Scientist: The target is proline reductase from Bacillota.

Target sequence: MKVVLLFDQTQAGLGGKENPMLPLGGKNMGIGAYNMLEPFLKKQDASVIATLYCGDGFYLENKEDVTKKIAGMVKKMSPDVVIAAPSYNYEGYAKMCAEVGIFIEEKVNIPVVTAMSTECDSVISAYKDKITIVKMPKKGGTGLTDSLDHICQLAGLKARNDNLEEFKNSFCY

Starting minibinder sequence: SVERLKRLWDEITSDEVIDLGIEIFEAGPEDALEEGQEWTFNEFLEALYPGEEVDEDALDALERAVEAGR

Folding the sequences together gives this model.
Amino acid sequence: MKVVLLFDQTQAGLGGKENPMLPLGGKNMGIGAYNMLEPFLKKQDASVIATLYCGDGFYLENKEDVTKKIAGMVKKMSPDVVIAAPSYNYEGYAKMCAEVGIFIEEKVNIPVVTAMSTECDSVISAYKDKITIVKMPKKGGTGLTDSLDHICQLAGLKARNDNLEEFKNSFCY
Amino acid sequence: SVERLKRLWDEITSDEVIDLGIEIFEAGPEDALEEGQEWTFNEFLEALYPGEEVDEDALDALERAVEAGR
Repeated sequence: MKVVLLFDQTQAGLGGKENPMLPLGGKNMGIGAYNMLEPFLKKQDASVIATLYCGDGFYLENKEDVTKKIAGMVKKMSPDVVIAAPSYNYEGYAKMCAEVGIFIEEKVNIPVVTAMSTECDSVISAYKDKITIVKMPKKGGTGLTDSLDHICQLAGLKARNDNLEEFKNSFCY
Repeated sequence: SVERLKRLWDEITSDEVIDLGIEIFEAGPEDALEEGQEWTFNEFLEALYPGEEVDEDALDALERAVEAGR
């Protein structure tokens, strides 16, 4: 299956708190946090065709422009699924993932996976009924590796249009 | 032309007009990008239309929709 990754500056490996204004861009390969996801993507027979990245601060200041441009690029690349994760406790990135992910599913009709910890409570409360959100452990908690596997499992289920009920009850908000 | 598409894309302000813009992407050519290539949005568009061959009828429809939506 074909995967597009959607990352902020941190997950893309292009900086951290010091680079929140990274402009929207893309690269025709997996980068950054892809290295942590790769073993679990392999278990799903998934290949990353591109990584889209955008600073979480840049997104917040340019929401409409960033969202429509990502939607256009995702439509053209035509992946089987978009992985807009892992957000962990990063609320700004989690918000971009949820809001852009909802738009992609509604306007582009391509499934999207999001994932974040309960520390992103406001994003979870606002969007869990509009897009599937995988549970991730709190900062310093256990089960990080399992949560990355769950992200990729959900990507596989959504890409194959498999039943999600049992997975969502077990691993999603 | 690809320059016309870039300009019109910046002017999209409504969900109905976005649908027309998305259809232009769907109809466009495949495989202009190589493994490891990095791009901005405008560079992505240029890679899709290297000969500047964009459906002018689709662009005319998009332009009319953008103007009607103001």

Colleague: The structures are computed, so every effect on binding is a prediction rather than a measurement.

Scientist: What does W39F do in the binder's strand?

Colleague: It ranks better and becomes the current lead. Both residues form a backbone hydrogen bond with target G26 and rest against G26 and K27. Tryptophan also touches target N28, whereas phenylalanine reaches L52, M73 and M77, so the smaller ring probably fits this nonpolar patch better. Elsewhere, binder F25 gains contact with target K75, and binder E34 loses its hydrogen bond to N28.

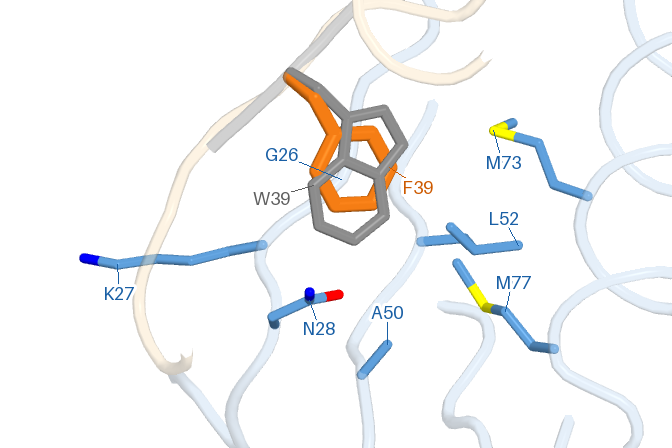
W39F is shown with the old side chain in gray, the new one in orange, and target residues including G26, L52, M73 and M77 in blue. Dashes in these pictures mark polar contacts in a single prediction; a bond that most other predictions lack is treated as absent in the text.

Scientist: And I18F, in the binder's second helix?

Colleague: Predicted affinity is about the same, so I18 stays. Isoleucine already lies against target K68, F103 and K107. Phenylalanine keeps those neighbors and adds A71, but the extra contact brings no clear benefit.

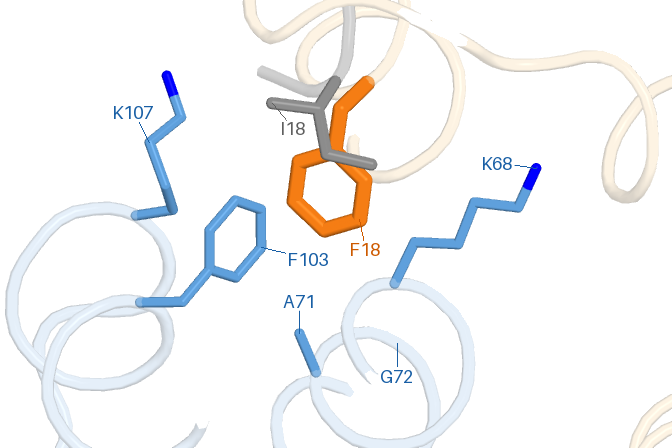
I18F is shown with target K68, A71, F103 and K107.

Scientist: How does the trial combining F25L, D31T and L48V fare?

Colleague: It ranks far better, and all three substitutions join the current lead. In the second helix, L25 keeps the contact with target G72 but trades the ring's packing against K75 and K76 for a backbone hydrogen bond to K76. In the loop, T31 settles against K76, where aspartate had no lasting contact. In the third helix, V48 touches K76 as leucine did. Binder W9 also picks up target K69. The binder may fit more closely around K76, though no single substitution can take the credit.

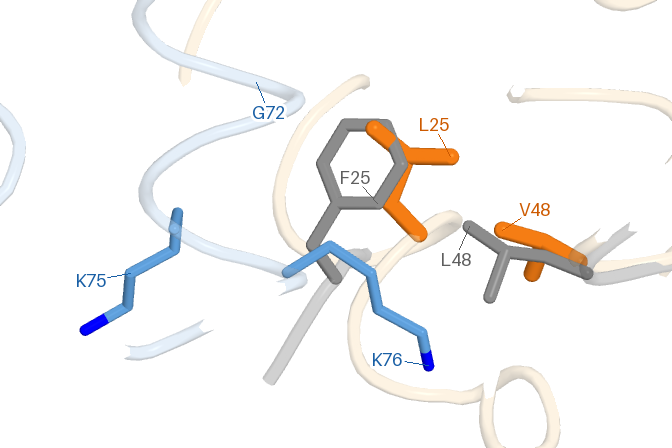
F25L and L48V are shown with target G72, K75 and K76.

Scientist: What about F44R, in the binder's third helix?

Colleague: Predicted affinity decreases sharply, so F44 stays. Its ring sits against target M73, K76 and M77, while the arginine variant cannot be placed reliably on the target. A flexible, positive side chain is plausibly a poor replacement for a flat ring beside methionines and a lysine.

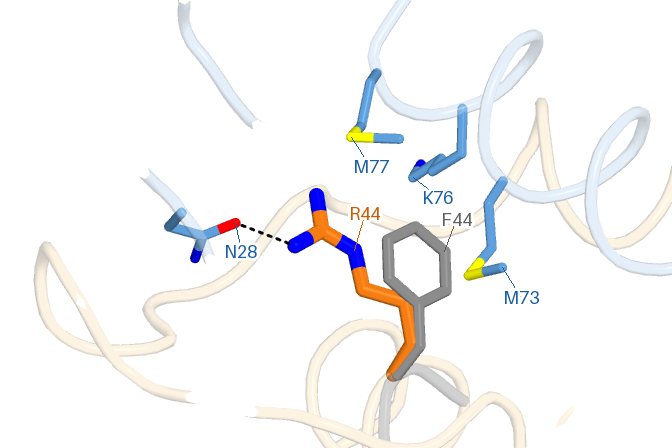
F44R is shown with target M73, K76 and M77.

Scientist: Suppose the binder takes L33E, Q37G and F39W together.

Colleague: That ranks far worse and is dropped. In the current lead, loop residue L33 touches target N28, Q37 pairs with the N28 backbone, and F39 pairs with G26 while reaching L52 and M73. The variant has no dependable binding arrangement. Glycine may loosen the strand, and glutamate may pack less well than leucine. Tryptophan has already ranked below phenylalanine at 39, but this trial cannot divide the blame.

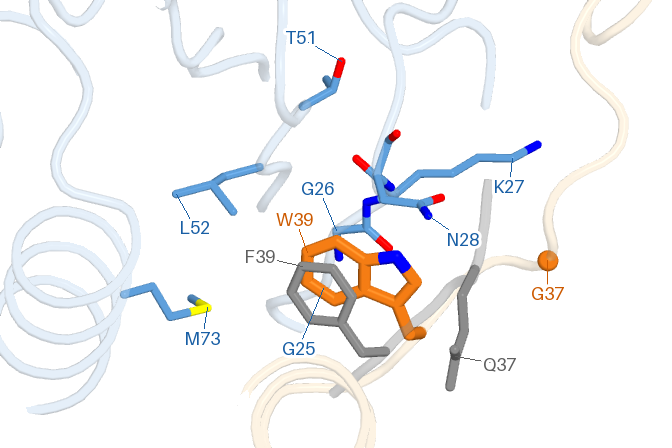
F39W and Q37G are shown with target G26, K27, N28, L52 and M73.

Scientist: What comes of E30D, L33F and F41V?

Colleague: Together they are predicted to weaken binding greatly, and none is kept. In the binder's loop, E30 only grazes target K76 and L33 meets N28, while F41 in the third helix lies against K69 and M73. Where the variant sits is uncertain. Valine may be too short to fill the space of the F41 ring, although either loop substitution could contribute.

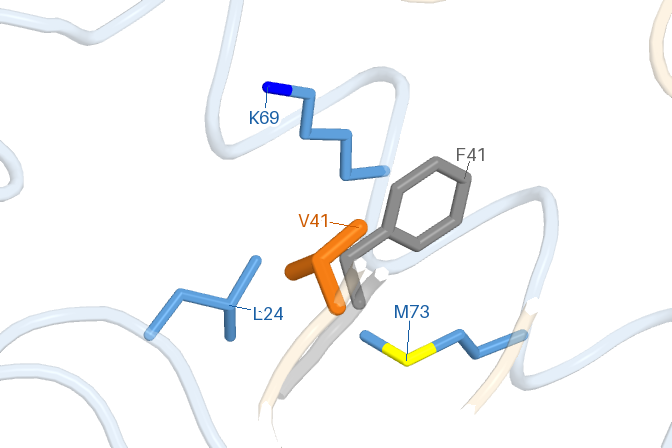
F41V is shown with target L24, K69 and M73.

Scientist: Does N42D, in the binder's third helix, change anything?

Colleague: The ranking is essentially unchanged, and N42 remains. Neither asparagine nor aspartate makes a persistent contact with the target, which may be why the added charge matters little.

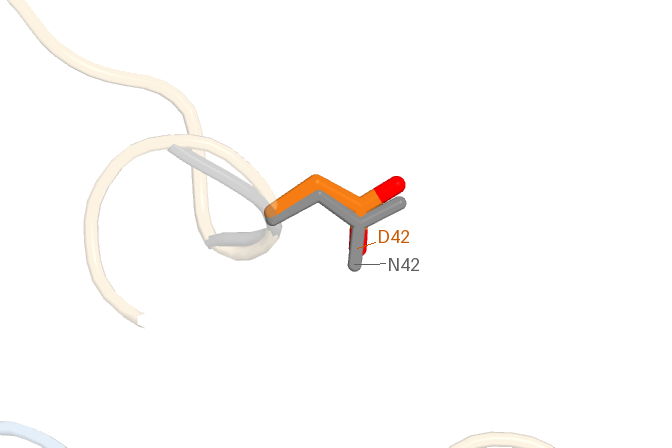
N42D is shown with no target residue near enough to draw.

Scientist: How does F44L compare with the current lead?

Colleague: It ranks far worse and is set aside. Phenylalanine's packing against target M73, K76 and M77 gives way to an unreliable model of the complex. Leucine is also nonpolar, so hydrophobicity alone appears insufficient here.

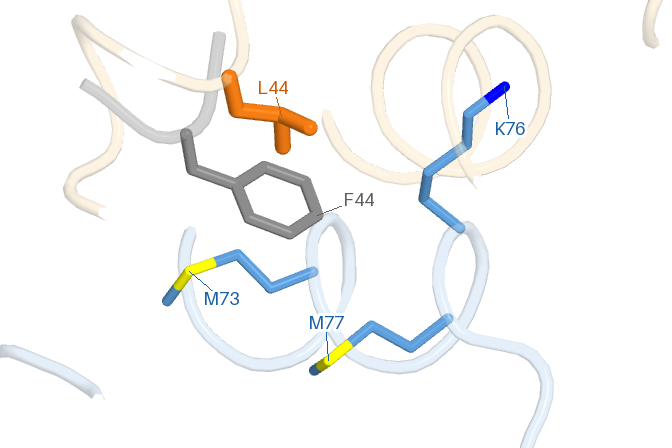
F44L is laid onto the earlier design's pose beside target M73, K76 and M77.

Scientist: And E26D, in the binder's second helix?

Colleague: Predicted affinity holds about level, so E26 stays. Glutamate both touches target K75 and forms a salt bridge with it. The shorter aspartate keeps the contact and loses the bridge, but gains a backbone hydrogen bond to K76, which binder L25 now also leans against. These changes may offset one another.

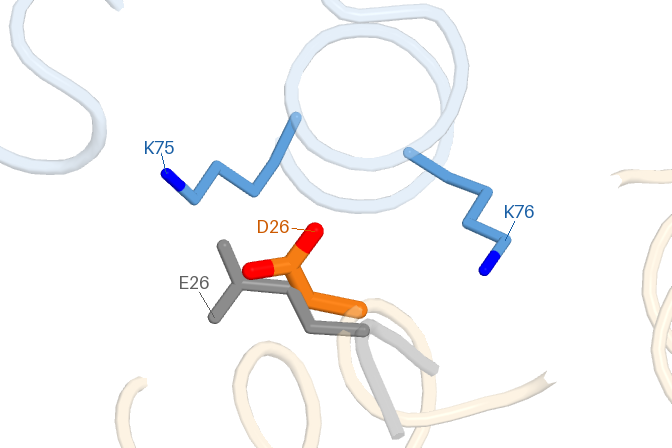
E26D is shown with target K75 and K76.

Scientist: What happens with F44M?

Colleague: It is predicted to weaken binding substantially, and the current lead stands. No trustworthy placement emerges to compare with phenylalanine's contacts at target M73, K76 and M77. Methionine is long and adaptable, but it lacks the rigid aromatic face that often packs well against sulfur-containing side chains.

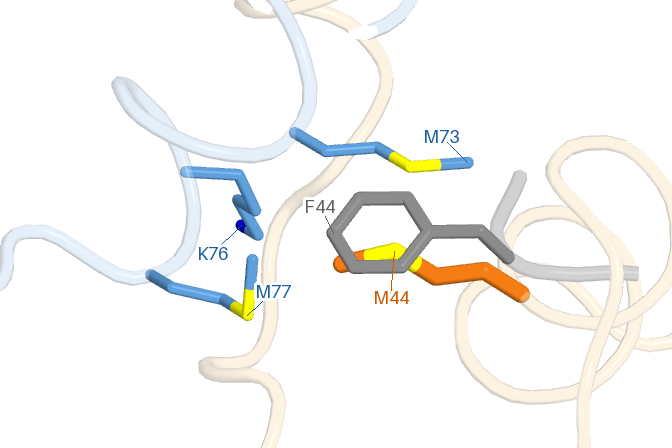
F44M is shown with target M73, K76 and M77.

Scientist: And F44I at the same position?

Colleague: It ranks far worse, so F44 is retained. The variant's position is unresolved, leaving no assurance that it reaches target M73, K76 or M77. With arginine, leucine, methionine and isoleucine all falling well short, the likely requirement is the ring's size and flat shape.

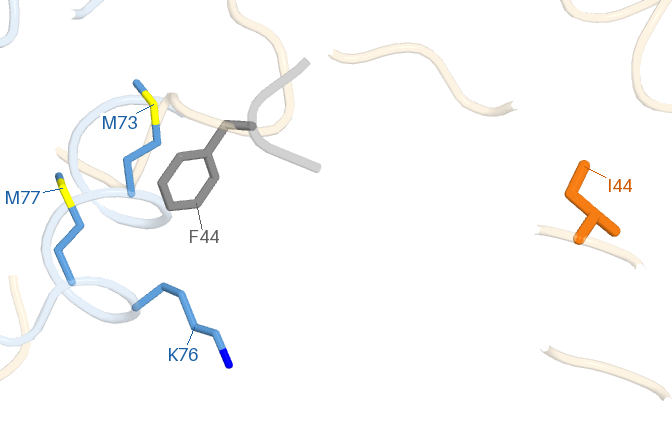
F44I is laid onto the earlier design's pose beside target M73, K76 and M77.

Scientist: What does F41E do on its own?

Colleague: Predicted affinity decreases steeply, and F41 stays. The ring contacts target K69 and M73, whereas the glutamate variant finds no convincing fit. Glutamate could in principle pair with the lysine, but the result suggests that covering its hydrocarbon stem and the methionine matters more.

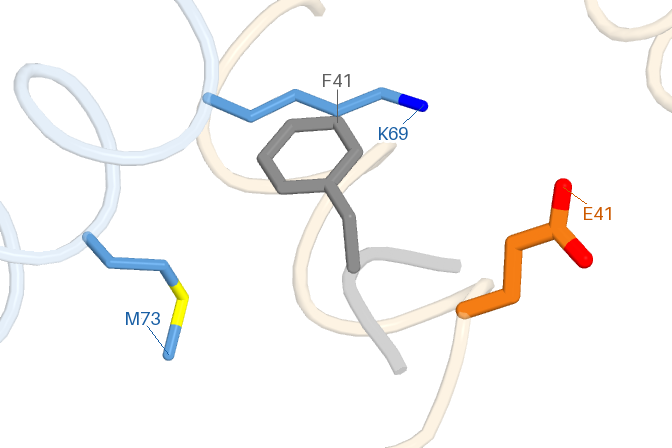
F41E is shown with target K69 and M73.

Scientist: How about W9E, in the binder's first helix?

Colleague: That ranks far worse and is not carried forward. W9 makes a backbone hydrogen bond to target K68 and lies across K68, K69 and G72. With glutamate, the modeled complex is too uncertain to assign contacts. Glycine leaves an open spot on the target helix, which a broad ring probably covers better than a small charged group.

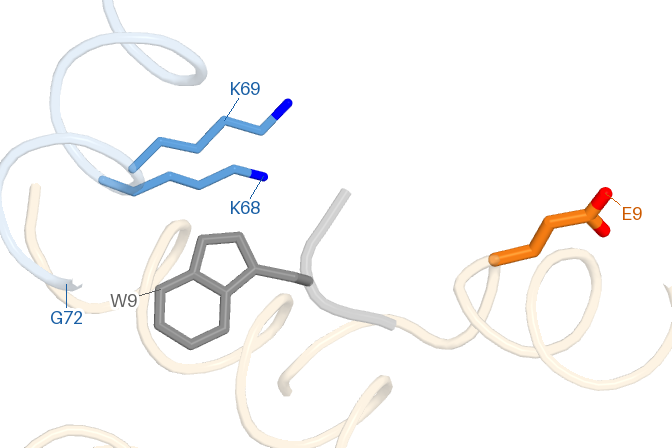
W9E is laid onto the earlier design's pose beside target K68, K69 and G72.

Scientist: What is the effect of V17A, in the binder's second helix?

Colleague: It is predicted to strengthen binding and becomes the current lead. Neither valine nor alanine engages the target consistently. Nearby, binder D15 exchanges a backbone hydrogen bond to target K107 for a salt bridge, binder I18 gains contact with K107 and loses K68, and binder D19 loses its packing against K107. Alanine favors helices more than valine does, so the effect may be indirect, but the contacts do not settle the cause.

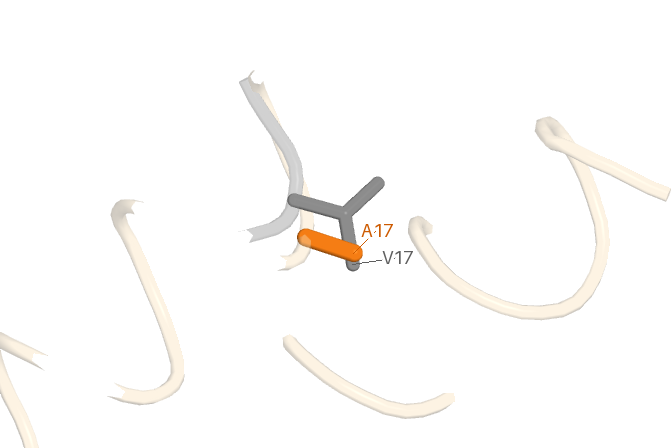
V17A is shown with no target residue near enough to draw.

Scientist: And the binder substitutions E11F, I12V and E34R together?

Colleague: They rank worse, so the current lead is unchanged. Before and after, position 11 in the first helix only brushes target K68, loop position 12 keeps its packing and backbone hydrogen bond with K68, and loop position 34 hardly reaches N28. The losses appear elsewhere: binder W9 leaves target G72, and binder D10 loses its salt bridge to K69. These may explain the decline, but they cannot be traced to one substitution.

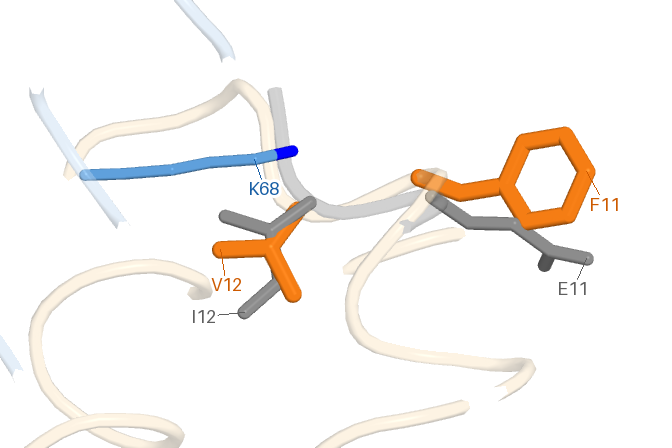
I12V and E11F are shown with target K68.

Scientist: Which design ranks best overall?

Colleague: The one carrying V17A, F25L, D31T, W39F and L48V. It ranks far better than the start, and its interface is predicted with confidence.

Final sequence: SVERLKRLWDEITSDEAIDLGIEILEAGPETALEEGQEFTFNEFLEAVYPGEEVDEDALDALERAVEAGR

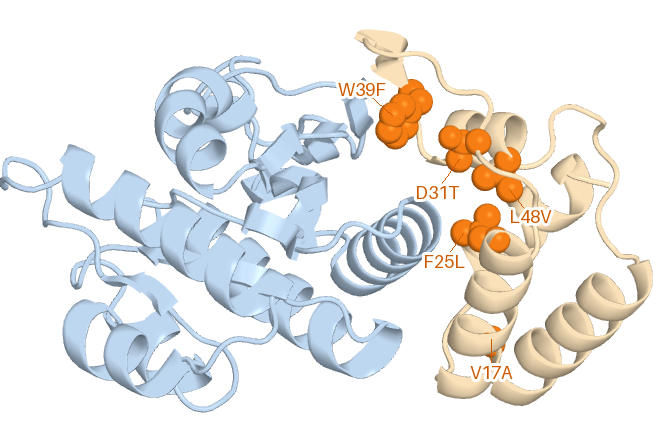
The whole final complex is shown with the target in pale blue, the binder in pale orange, and side chains that differ from the start as orange spheres.

Scientist: So what does this target want from a binder?

Colleague: The predictions favor aromatic rings over the target's methionines and neighboring lysines: binder W9 against K69 and G72, F41 against K69 and M73, and F44 against M73, K76 and M77. Alongside them, the binder's strand pairs with the backbones of target G26 and N28, and phenylalanine is preferred to tryptophan at 39, where it reaches L52 and M73.

Around target K76, the predictions favor binder L25, T31 and V48 as a set, and alanine is preferred to valine at 17, outside direct contact. Acidic residues meet the surrounding lysines, with binder D10 at K69, D15 and D19 at K107, and E26 at K75, although aspartate serves about as well at 26.

The changes to avoid are glutamate at 9 or 41 and loss of the ring at 44, even to another nonpolar side chain. Substitutions at 33 and 37 deserve caution, though the evidence there comes only from combinations.